# Mutating an antibody Fv against acylphosphatase

Our target is an acylphosphatase from Burkholderiaceae: MNVKRLTVYANPGSLRVVAVWKSLIEHRAQVCGWSAHVNNAGGRESLSVDLVDCPAERLAIISAALSAGPMTVLTSDAESTIRSS

Our starting Fv, numbered sequentially along each chain, is: VH: EVQLQESGPSLVKPSQTLSLTCSVTGDSIKSRYFSWIRKFPGNKLEYMGYIAFQGQTSYHPSLKSRISITRDTSKNQHYLQLSSVTTEDTATYYCANIALEYWGEGTLVTVSA VL: DIVLTQSPATLSVTPGDSVSLSCRASQSVDDDLHWYQQKSHESPRLLIKYASTLMSGIPSRFSGSGSGTDFTLSINSVETEDFGMYFCQQYNKSPMTFGGGTKLEIK

A model of the two together, with the target as the first chain:
């Protein structure tokens, strides 16, 4: 089981959370976890989503779609042992 | 209004390296995700790979030892290199966005002695 | 690799006929199955994404259905501009693969 992490950064007010979820749903991403970071001091905000068994091409498609707006997108590998047991 | 145009030689000799350029216009965001696809005689399509906006690449496993996709963000171009070609690499080569929504016109490359 | 098998290989019809093109996957691709049209001397054009979602600008006579392993592209009342090649494509699992194509030709 492979887990990939997609992280979206934006300035305050520019993090399009709904657009992120719509893109994940549109591209059939299987989410196994997520976290959001909000900086009350006005710094950049982020949303990280962990995707199970996401093909590289699909991850690239999602990343491309989300990069067209005010958000910065990074991808990384997450731990391959994300199964809970 | 994204436009993609392939360019490069139409004839390559066996064992040489095939090199193609994809020029992108109408894209306001530099360094986007772009991919290469080829269509063999007989209408078989093969996805070759892509390059991400950060420069990471992903290649079809059968091509991984011979393929290189690179880019020049200042020229809004990306490049395909396929080494050690044989006549089986004769195909029409297309560049496209990663979602395969926008395709270039394609360029026929013939590999012949 | 997921193999996509398209049938028939060639379909000869008269304009006005309604047709169905089949794509079968060697294992489930859920609804991650997409349809392309390629006319002579043109680049492929995406018609339908995710089995049934018609792309903007594509005539409503085109429709798609199916999930899992069996998918169908339907053209209700074929028009002369519809003749050409049709390909299915998946990216549910790497590597991304295409079907062998169906040629739609005038009878």
């Amino acid at each position: 089981m492979n887990v990939k992490r997609l992280t979206v950064y934006a300035n305050p007010g520019s993090l399009r959370v709904v657009a992120v979820w719509k893109s994940l749903i549109e591209h059939r991403a299987q989410v196994c976890g997520w976290s959001a970071h909000v900086n009350n001091a006005g710094g950049r905000e982020s949303l990280s989503v962990d995707l199970v068994d996401c093909p590289a091409e699909r991850l690239a498609i999602i990343s491309a779609a989300l990069s067209a707006g005010p958000m910065t997108v990074l991808t990384s590998d997450a731990e391959s042992t994300i199964r809970s047991s | 209004e994204v436009q993609l145009q392939e360019s490069g030689p139409s004839l390559v000799k066996p064992s040489q390296t095939l090199s193609l350029t994809c020029s992108v216009t109408g894209d306001s965001i530099k360094s986007r995700y772009f991919s290469w696809i080829r269509k063999f005689p007989g209408n078989k399509l093969e996805y070759m790979g892509y390059i991400a906006f950060q420069g990471q690449t992903s290649y079809h496993p059968s091509l991984k030892s011979r393929i290189s996709i690179t880019r020049d963000t200042s020229k809004n171009q990306h490049y395909l290199q396929l080494s050690s070609v044989t006549t089986e690499d004769t195909a029409t080569y297309y560049c496209a966005n990663i979602a395969l929504e926008y395709w270039g016109e394609g360029t026929l490359v013939t590999v012949s002695a | 690799d997921i193999v996509l098998t398209q049938s028939p290989a060639t379909l000869s019809v008269t304009p006005g006929d309604s047709v169905s093109l089949s794509c079968r996957a060697s294992q489930s691709v859920d609804d991650d199955l997409h349809w392309y049209q390629q006319k002579s001397h043109e680049s492929p054009r995406l018609l339908i994404k995710y089995a049934s979602t018609l792309m903007s600008g594509i005539p409503s006579r085109f429709s798609g259905s199916g999930s899992g392993t069996d998918f169908t592209l339907s053209i209700n009342s074929v028009e002369t501009e519809d003749f050409g090649m049709y390909f299915c494509q998946q990216y549910n699992k790497s590597p991304m693969t295409f079907g062998g194509g169906t040629k739609l030709e005038i009878k």

Every structure and binding outcome here is a computed prediction, with no experiment behind it.

1. We begin with VH Y50D + VL D31N + VL K49Y. VH Y50 rests against target A60, while VL D31 and K49 form salt bridges with target R28 and E26. The variant's affinity is estimated to be far lower than that of the starting design, which remains our reference. No reliable pose emerges. Replacing a ring with a charge beside an alanine may be costly, but we cannot separate that from the other mutations.

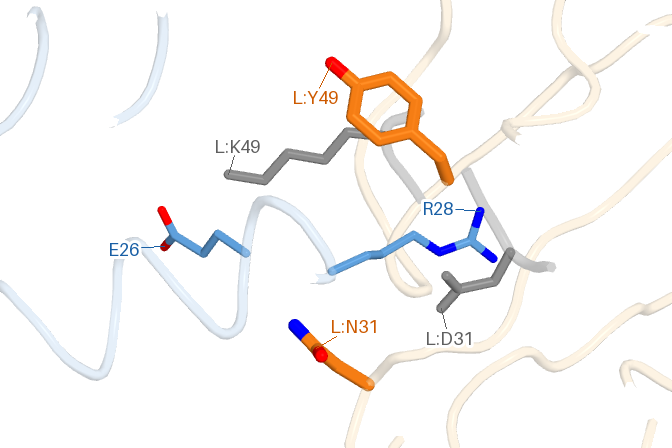
VL K49Y and D31N near target E26 and R28, with old side chains gray, new ones orange and target residues blue. Only one of the repeated predictions is pictured each time, with dashes for its possible hydrogen bonds; the text follows the consensus of the predictions, so the two can differ.

2. Next is VH F53H + VL Y50V + VL N92D. VH F53 grazes target V73, and VL N92 grazes target P55 and R58. VL Y50 hydrogen-bonds to target H27 and lies against H27 and R28. Bearing these mutations, the Fv is predicted to bind less strongly, and its placement is uncertain. I suspect Y50V, since valine has neither tyrosine's reach nor its hydroxyl.

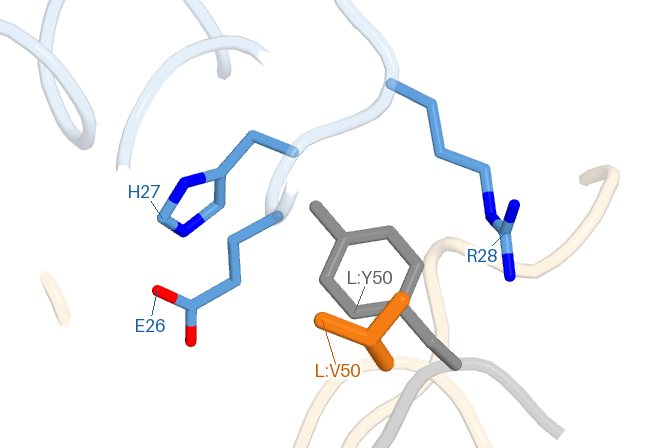
VL Y50V with target E26, H27 and R28.

3. VH Y33L changes a CDR-H1 tyrosine that covers target A60, S63 and A64. In this variant, predicted recognition of the target is poorer, and the complex cannot be modelled with confidence. Those small residues make a shallow patch of helix, which a broad ring probably covers better than a shorter, branched leucine.

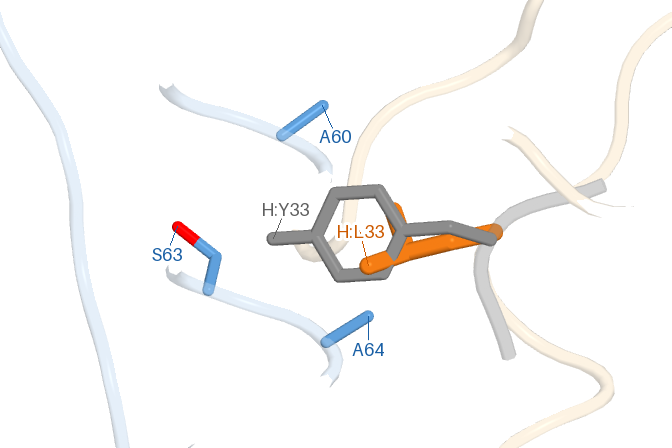
VH Y33L with target A60, S63 and A64.

4. VH F53Y adds a hydroxyl to the CDR-H2 ring that brushes target V73. Carrying it, the Fv is expected to bind about as well as the reference, which we keep. The tyrosine makes no lasting contact, suggesting that the touch on V73 is worth little.

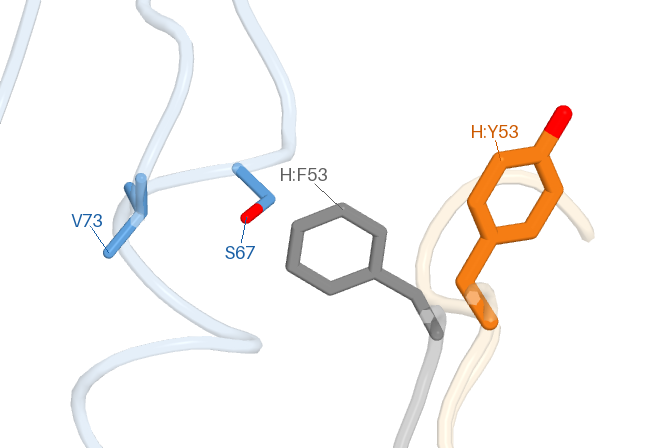
VH F53Y with target S67 and V73.

5. VH R32K swaps a CDR-H1 arginine that has no stable contact with the target. The variant's estimated affinity is close to that of the reference, and we leave it aside. Lysine also stays clear of the target and preserves the charge, so the interface presumably notices little.

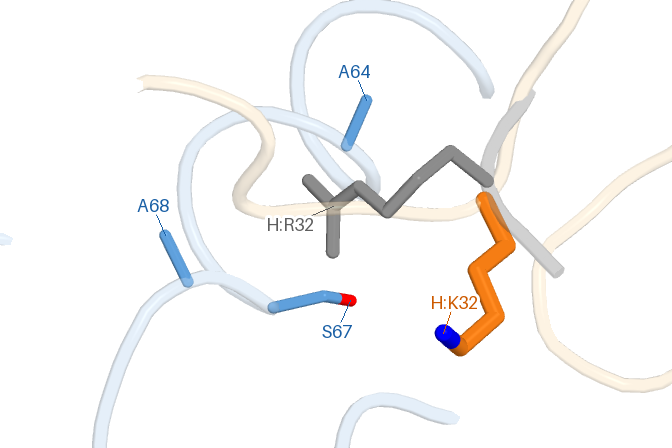
VH R32K with target A64, S67 and A68.

6. VL K49N replaces the framework lysine that pairs with target E26. With this mutation, the Fv is predicted to bind with about the same strength, so the reference stands. Asparagine makes no consistent contact. The salt bridge thus looks dispensable, perhaps because water competes well for both charges.

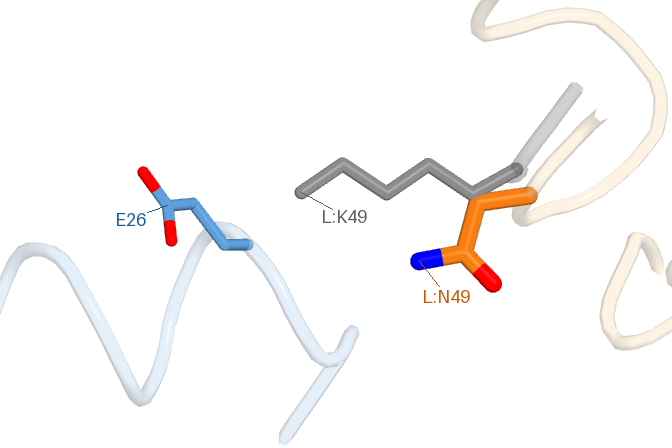
VL K49N with target E26.

7. Now consider VL K49W + VL S94D + VL P95S. K49 pairs with target E26, while in CDR-L3, S94 hydrogen-bonds to target E57 and P95 just reaches it. In this variant, computed recognition is poorer, with no dependable pose. An aspartate at 94 could repel E57, though the bulky tryptophan or a loop loosened by losing proline could also be responsible.

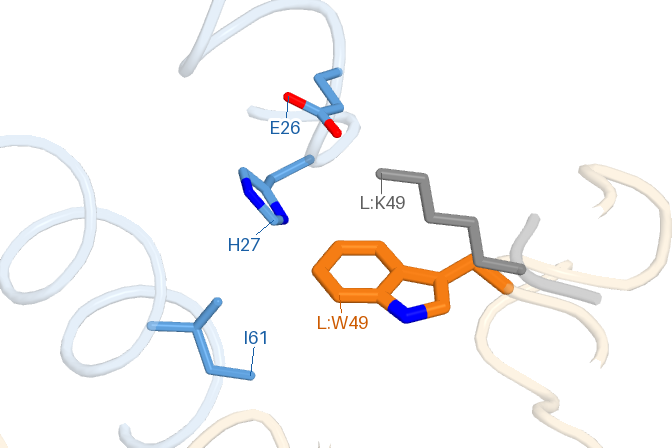
VL K49W with target E26, H27 and I61.

8. We turn to VH R32D + VL D31K + VL M96L. VH R32 has no regular partner, and VL D31 pairs with target R28. VL M96 lies against target E57 and hydrogen-bonds to it through the backbone. Carrying these mutations, the Fv is predicted to be a weaker binder than the reference, and its pose is unresolved. Lysine facing R28 plausibly turns attraction into repulsion, although no mutation is isolated here.

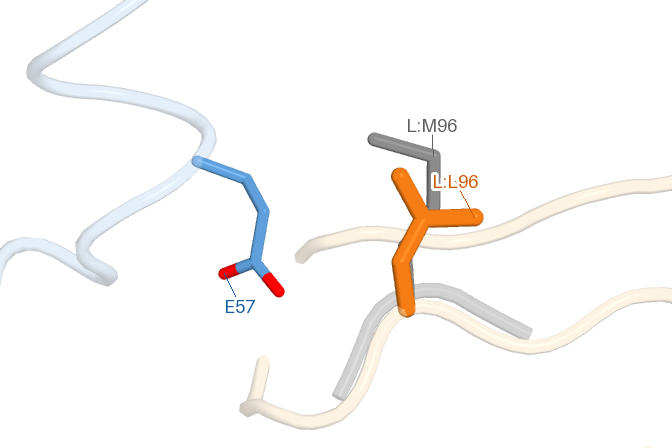
VL M96L with target E57.

9. VL D32N + VL M96L pairs that same leucine with a change to the CDR-L1 aspartate that forms a salt bridge with target R58. The variant's affinity is estimated to be higher, and it becomes the reference. VL L96 keeps methionine's contacts with target E57. VL N32 only skims target R58, which now hydrogen-bonds to VL N92, and VH A99 loses its contact with target I61. Neutral partners may serve R58 well enough, or the less flexible leucine may help; the credit belongs to the pair.

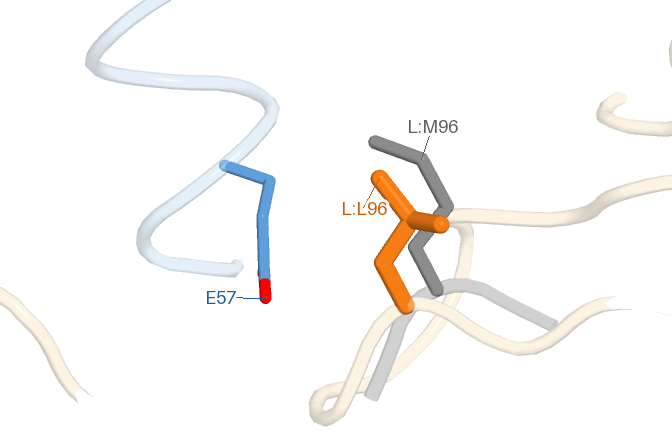
VL M96L beside target E57.

10. On this background we try VH S58F + VL D31L + VL Y91G. VH S58 brushes target A56, VL D31 pairs with target R28, and VL Y91 leans on target R58 and I61. Bearing these mutations, the Fv is predicted to bind far less strongly, and no convincing pose is found. Leucine offers R28 no polar partner, glycine may leave CDR-L3 hollow or floppy, and phenylalanine may crowd the helix. Any of these could contribute.

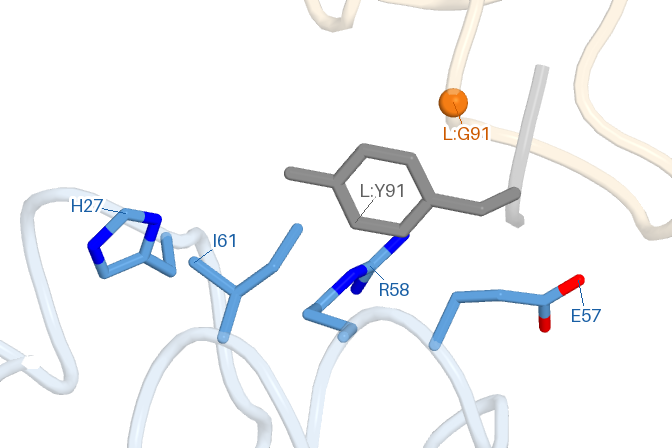
VL Y91G with target H27, E57, R58 and I61.

11. VH Q56E + VL D31Q + VL Y91N revisits those VL positions, with their contacts to target R28, R58 and I61, and changes a VH glutamine that grazes target T75. In this variant, predicted recognition is far better, and it becomes the reference. VL Q31 hydrogen-bonds to target R28, VL N91 touches target R58 and hydrogen-bonds to it through its own backbone, and VH E56 has no lasting partner. VL Y50 now reaches target R58, and VH A99 regains target I61, while the hydrogen bonds from VL N92 and L96 disappear. A smaller polar residue at 91 may let the loops settle around R58, but the mutations share the credit.

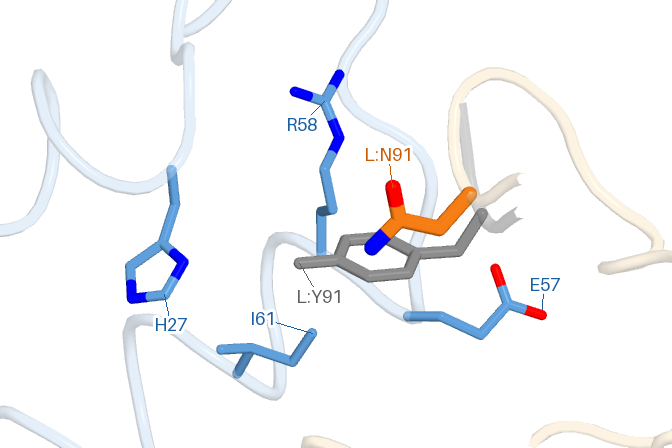
VL Y91N with target H27, E57, R58 and I61.

12. VH F53A trims away a ring that, in this reference, has no regular contact with the target. Carrying it, the Fv is predicted to be a stronger binder, so we adopt it as the reference. Alanine makes no contact either, and VL N91 no longer nestles against target R58, though its backbone hydrogen bond remains. The contacts do not explain the gain.

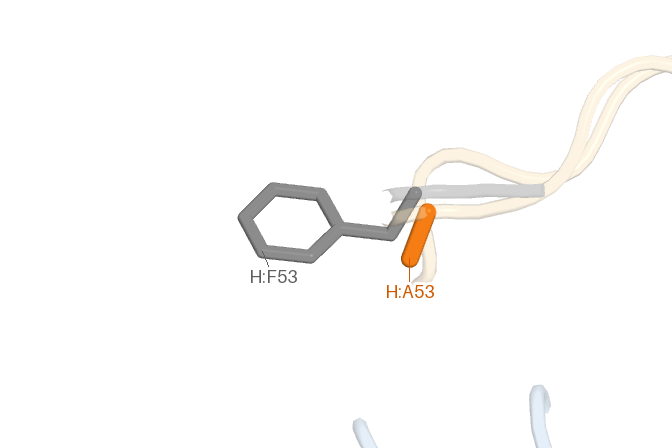
VH F53A, with no target residue close enough to be drawn.

13. In VH F34L + VH S58G, F34 has no stable target contact and S58 only skims target E57. The variant's estimated affinity is close to that of the reference, which stays. Neither new residue engages the target. VH Y33 gains a hydrogen bond to target S67 and VH Q54 meets target L74, while VH Y50 loses its hydrogen bond to the backbone of target A56. These shifts may roughly cancel.

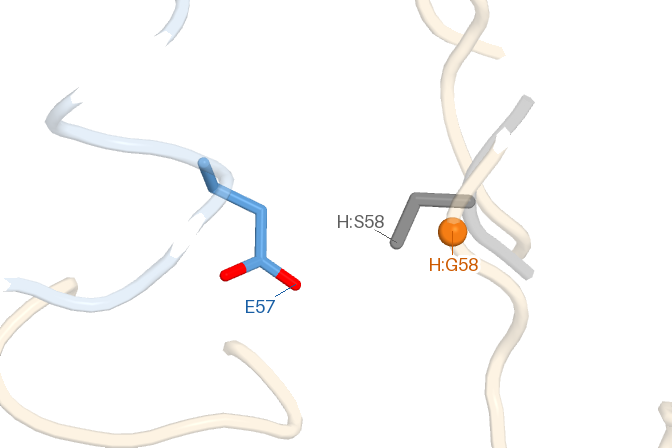
VH S58G with target E57.

14. Next comes VL N32D + VL N91D + VL L96Y. N32 lightly touches target H27, R28 and R58, the N91 backbone bonds to target R58, and L96 sits against target E57. Bearing these mutations, the Fv is expected to bind far less strongly, with no trustworthy pose. Aspartates near arginines sound attractive, but these may repel each other or target E57, and tyrosine may be too large at 96.

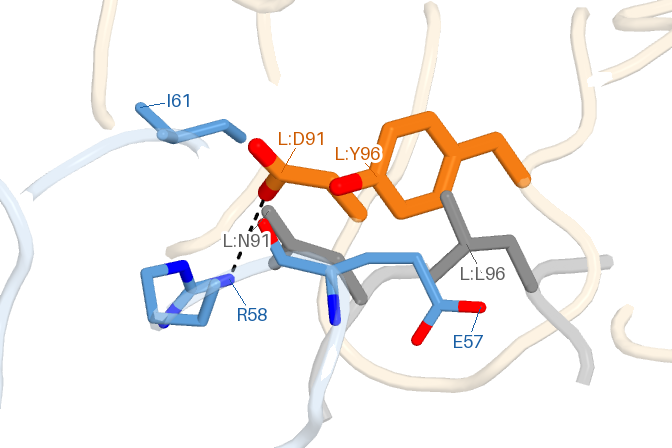
VL N91D and L96Y with target E57, R58 and I61.

15. VH K30G removes a CDR-H1 side chain that lies against target A68. In this variant, predicted recognition is essentially intact, and the reference is unchanged. Glycine only brushes target S67 and A68, so the lysine's contact at this edge probably adds little.

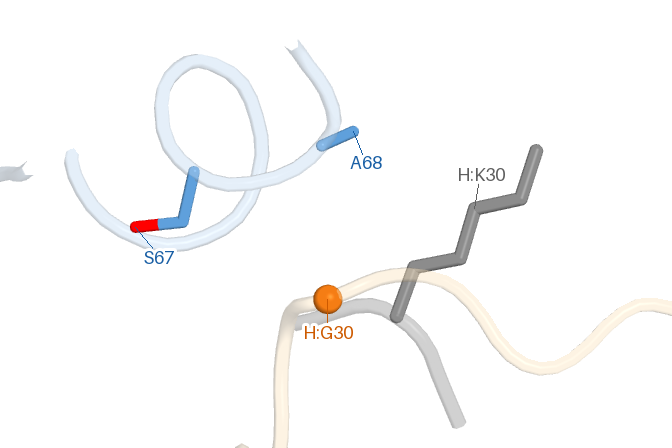
VH K30G with target S67 and A68.

16. VH K30G + VH F34L + VH S58G combines the changes at the lysine on target A68, the uninvolved phenylalanine and the serine near target E57. Carrying them, the Fv is predicted to be much the same binder as the reference, which we retain. None of the new residues holds a contact. VH I29 meets target A64 and S67, VH Y33 trades its contact with target A60 for a hydrogen bond to S63, and VH Y50 loses its bond to target A56. VH seems able to shift a little at no net cost.

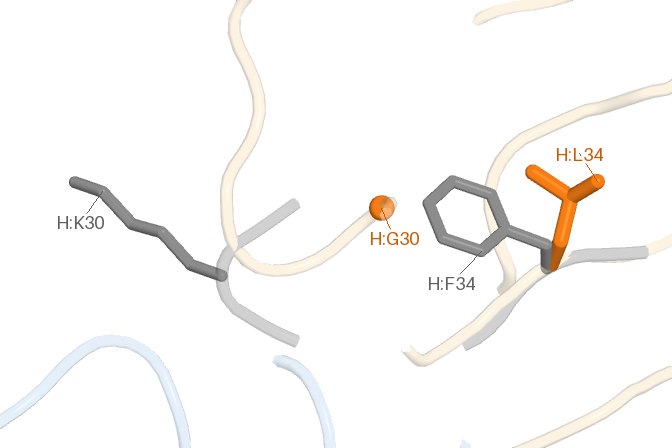
VH K30G and F34L, with the old binder laid onto the new pose and no target residue close enough to be drawn.

17. VH K30G + VH S58G removes just the side chains that touch target A68 and E57. The variant's affinity is estimated to be near that of the reference, so we do not adopt it. Neither glycine holds a contact. VH Q54 reaches target L74 and hydrogen-bonds to the backbone of V73, while VH Y50 loses its bond to target A56 and its contact with A60. Again, gains appear to offset losses.

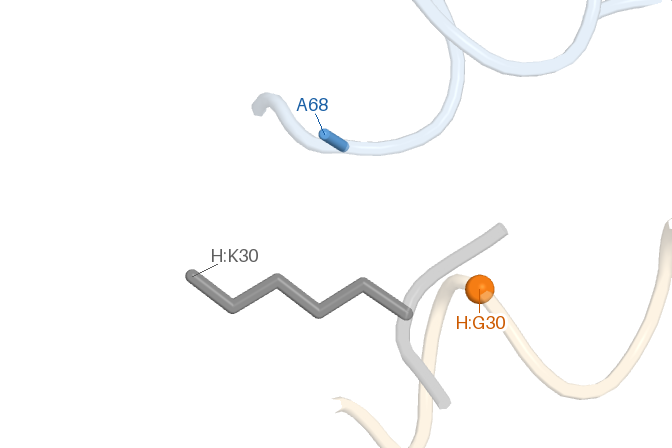
VH K30G with target A68.

18. In VH S31G + VL L96F, the serine grazes target A64 and the leucine rests on target E57. Bearing these mutations, the Fv is predicted to bind far less strongly. The glycine makes no stable contact, while VL F96 touches target E57 and I61. VH S58 gains a hydrogen bond to target E57, and VL Q31 and K49 press against target R28 and E26. However, VH Y47 loses target E57, and VH Y50 loses its hold on target A56. The larger ring may disturb the junction of VH and VL, though the glycine could contribute.

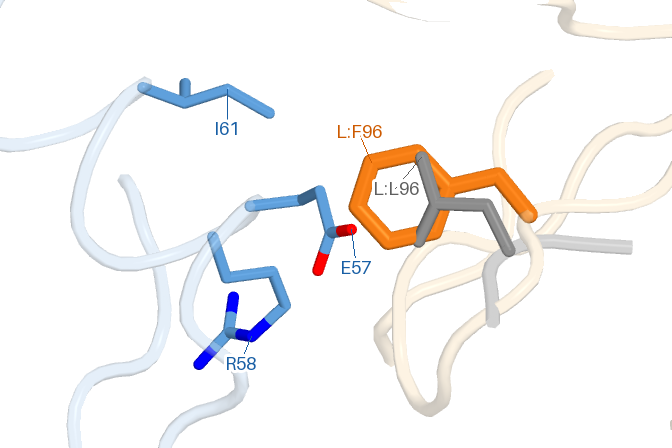
VL L96F with target E57, R58 and I61.

The best design is therefore variant 12, which carries VH F53A + VH Q56E + VL D31Q + VL D32N + VL Y91N + VL M96L. It has a confidently modelled interface and is predicted to bind far better than the start.

Its sequence is: VH: EVQLQESGPSLVKPSQTLSLTCSVTGDSIKSRYFSWIRKFPGNKLEYMGYIAAQGETSYHPSLKSRISITRDTSKNQHYLQLSSVTTEDTATYYCANIALEYWGEGTLVTVSA VL: DIVLTQSPATLSVTPGDSVSLSCRASQSVDQNLHWYQQKSHESPRLLIKYASTLMSGIPSRFSGSGSGTDFTLSINSVETEDFGMYFCQQNNKSPLTFGGGTKLEIK

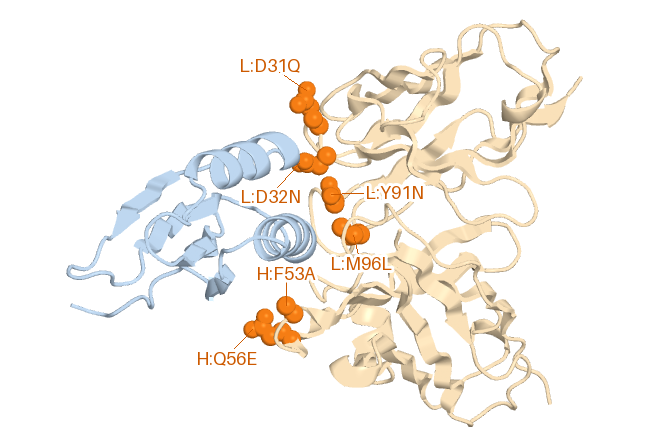
The whole final complex, with the target pale blue, the binder pale orange and side chains that differ from the start as orange spheres.

So what does this target want? Along its helix from A56 to A64, the predictions favor broad rings and hydrophobic contact. VH Y33 covers target A60, S63 and A64, and is the position shown most directly to matter. VH Y50 covers target A56, E57 and A60, while VH I98 and A99, which we never vary, meet target I61. Target E57 is surrounded by VH Y47, a small hydrogen-bond donor at VL S94 and an aliphatic side chain at VL L96.

Around target H27, R28 and R58, the favored design keeps VL Y50 and uses neutral amides at VL 31, 32 and 91, although these arrive in combinations. The salt bridge from VL K49 to target E26 looks optional, as do the side chains of VH K30 and S58. At VH 53, alanine is favored over a ring.

The predictions argue against leucine at VH 33. More tentatively, because the mutations come in groups, they argue against losing either Y50, placing aromatics at VL 96, putting lysine or leucine opposite target R28, and adding acidic residues to CDR-L3 near target E57.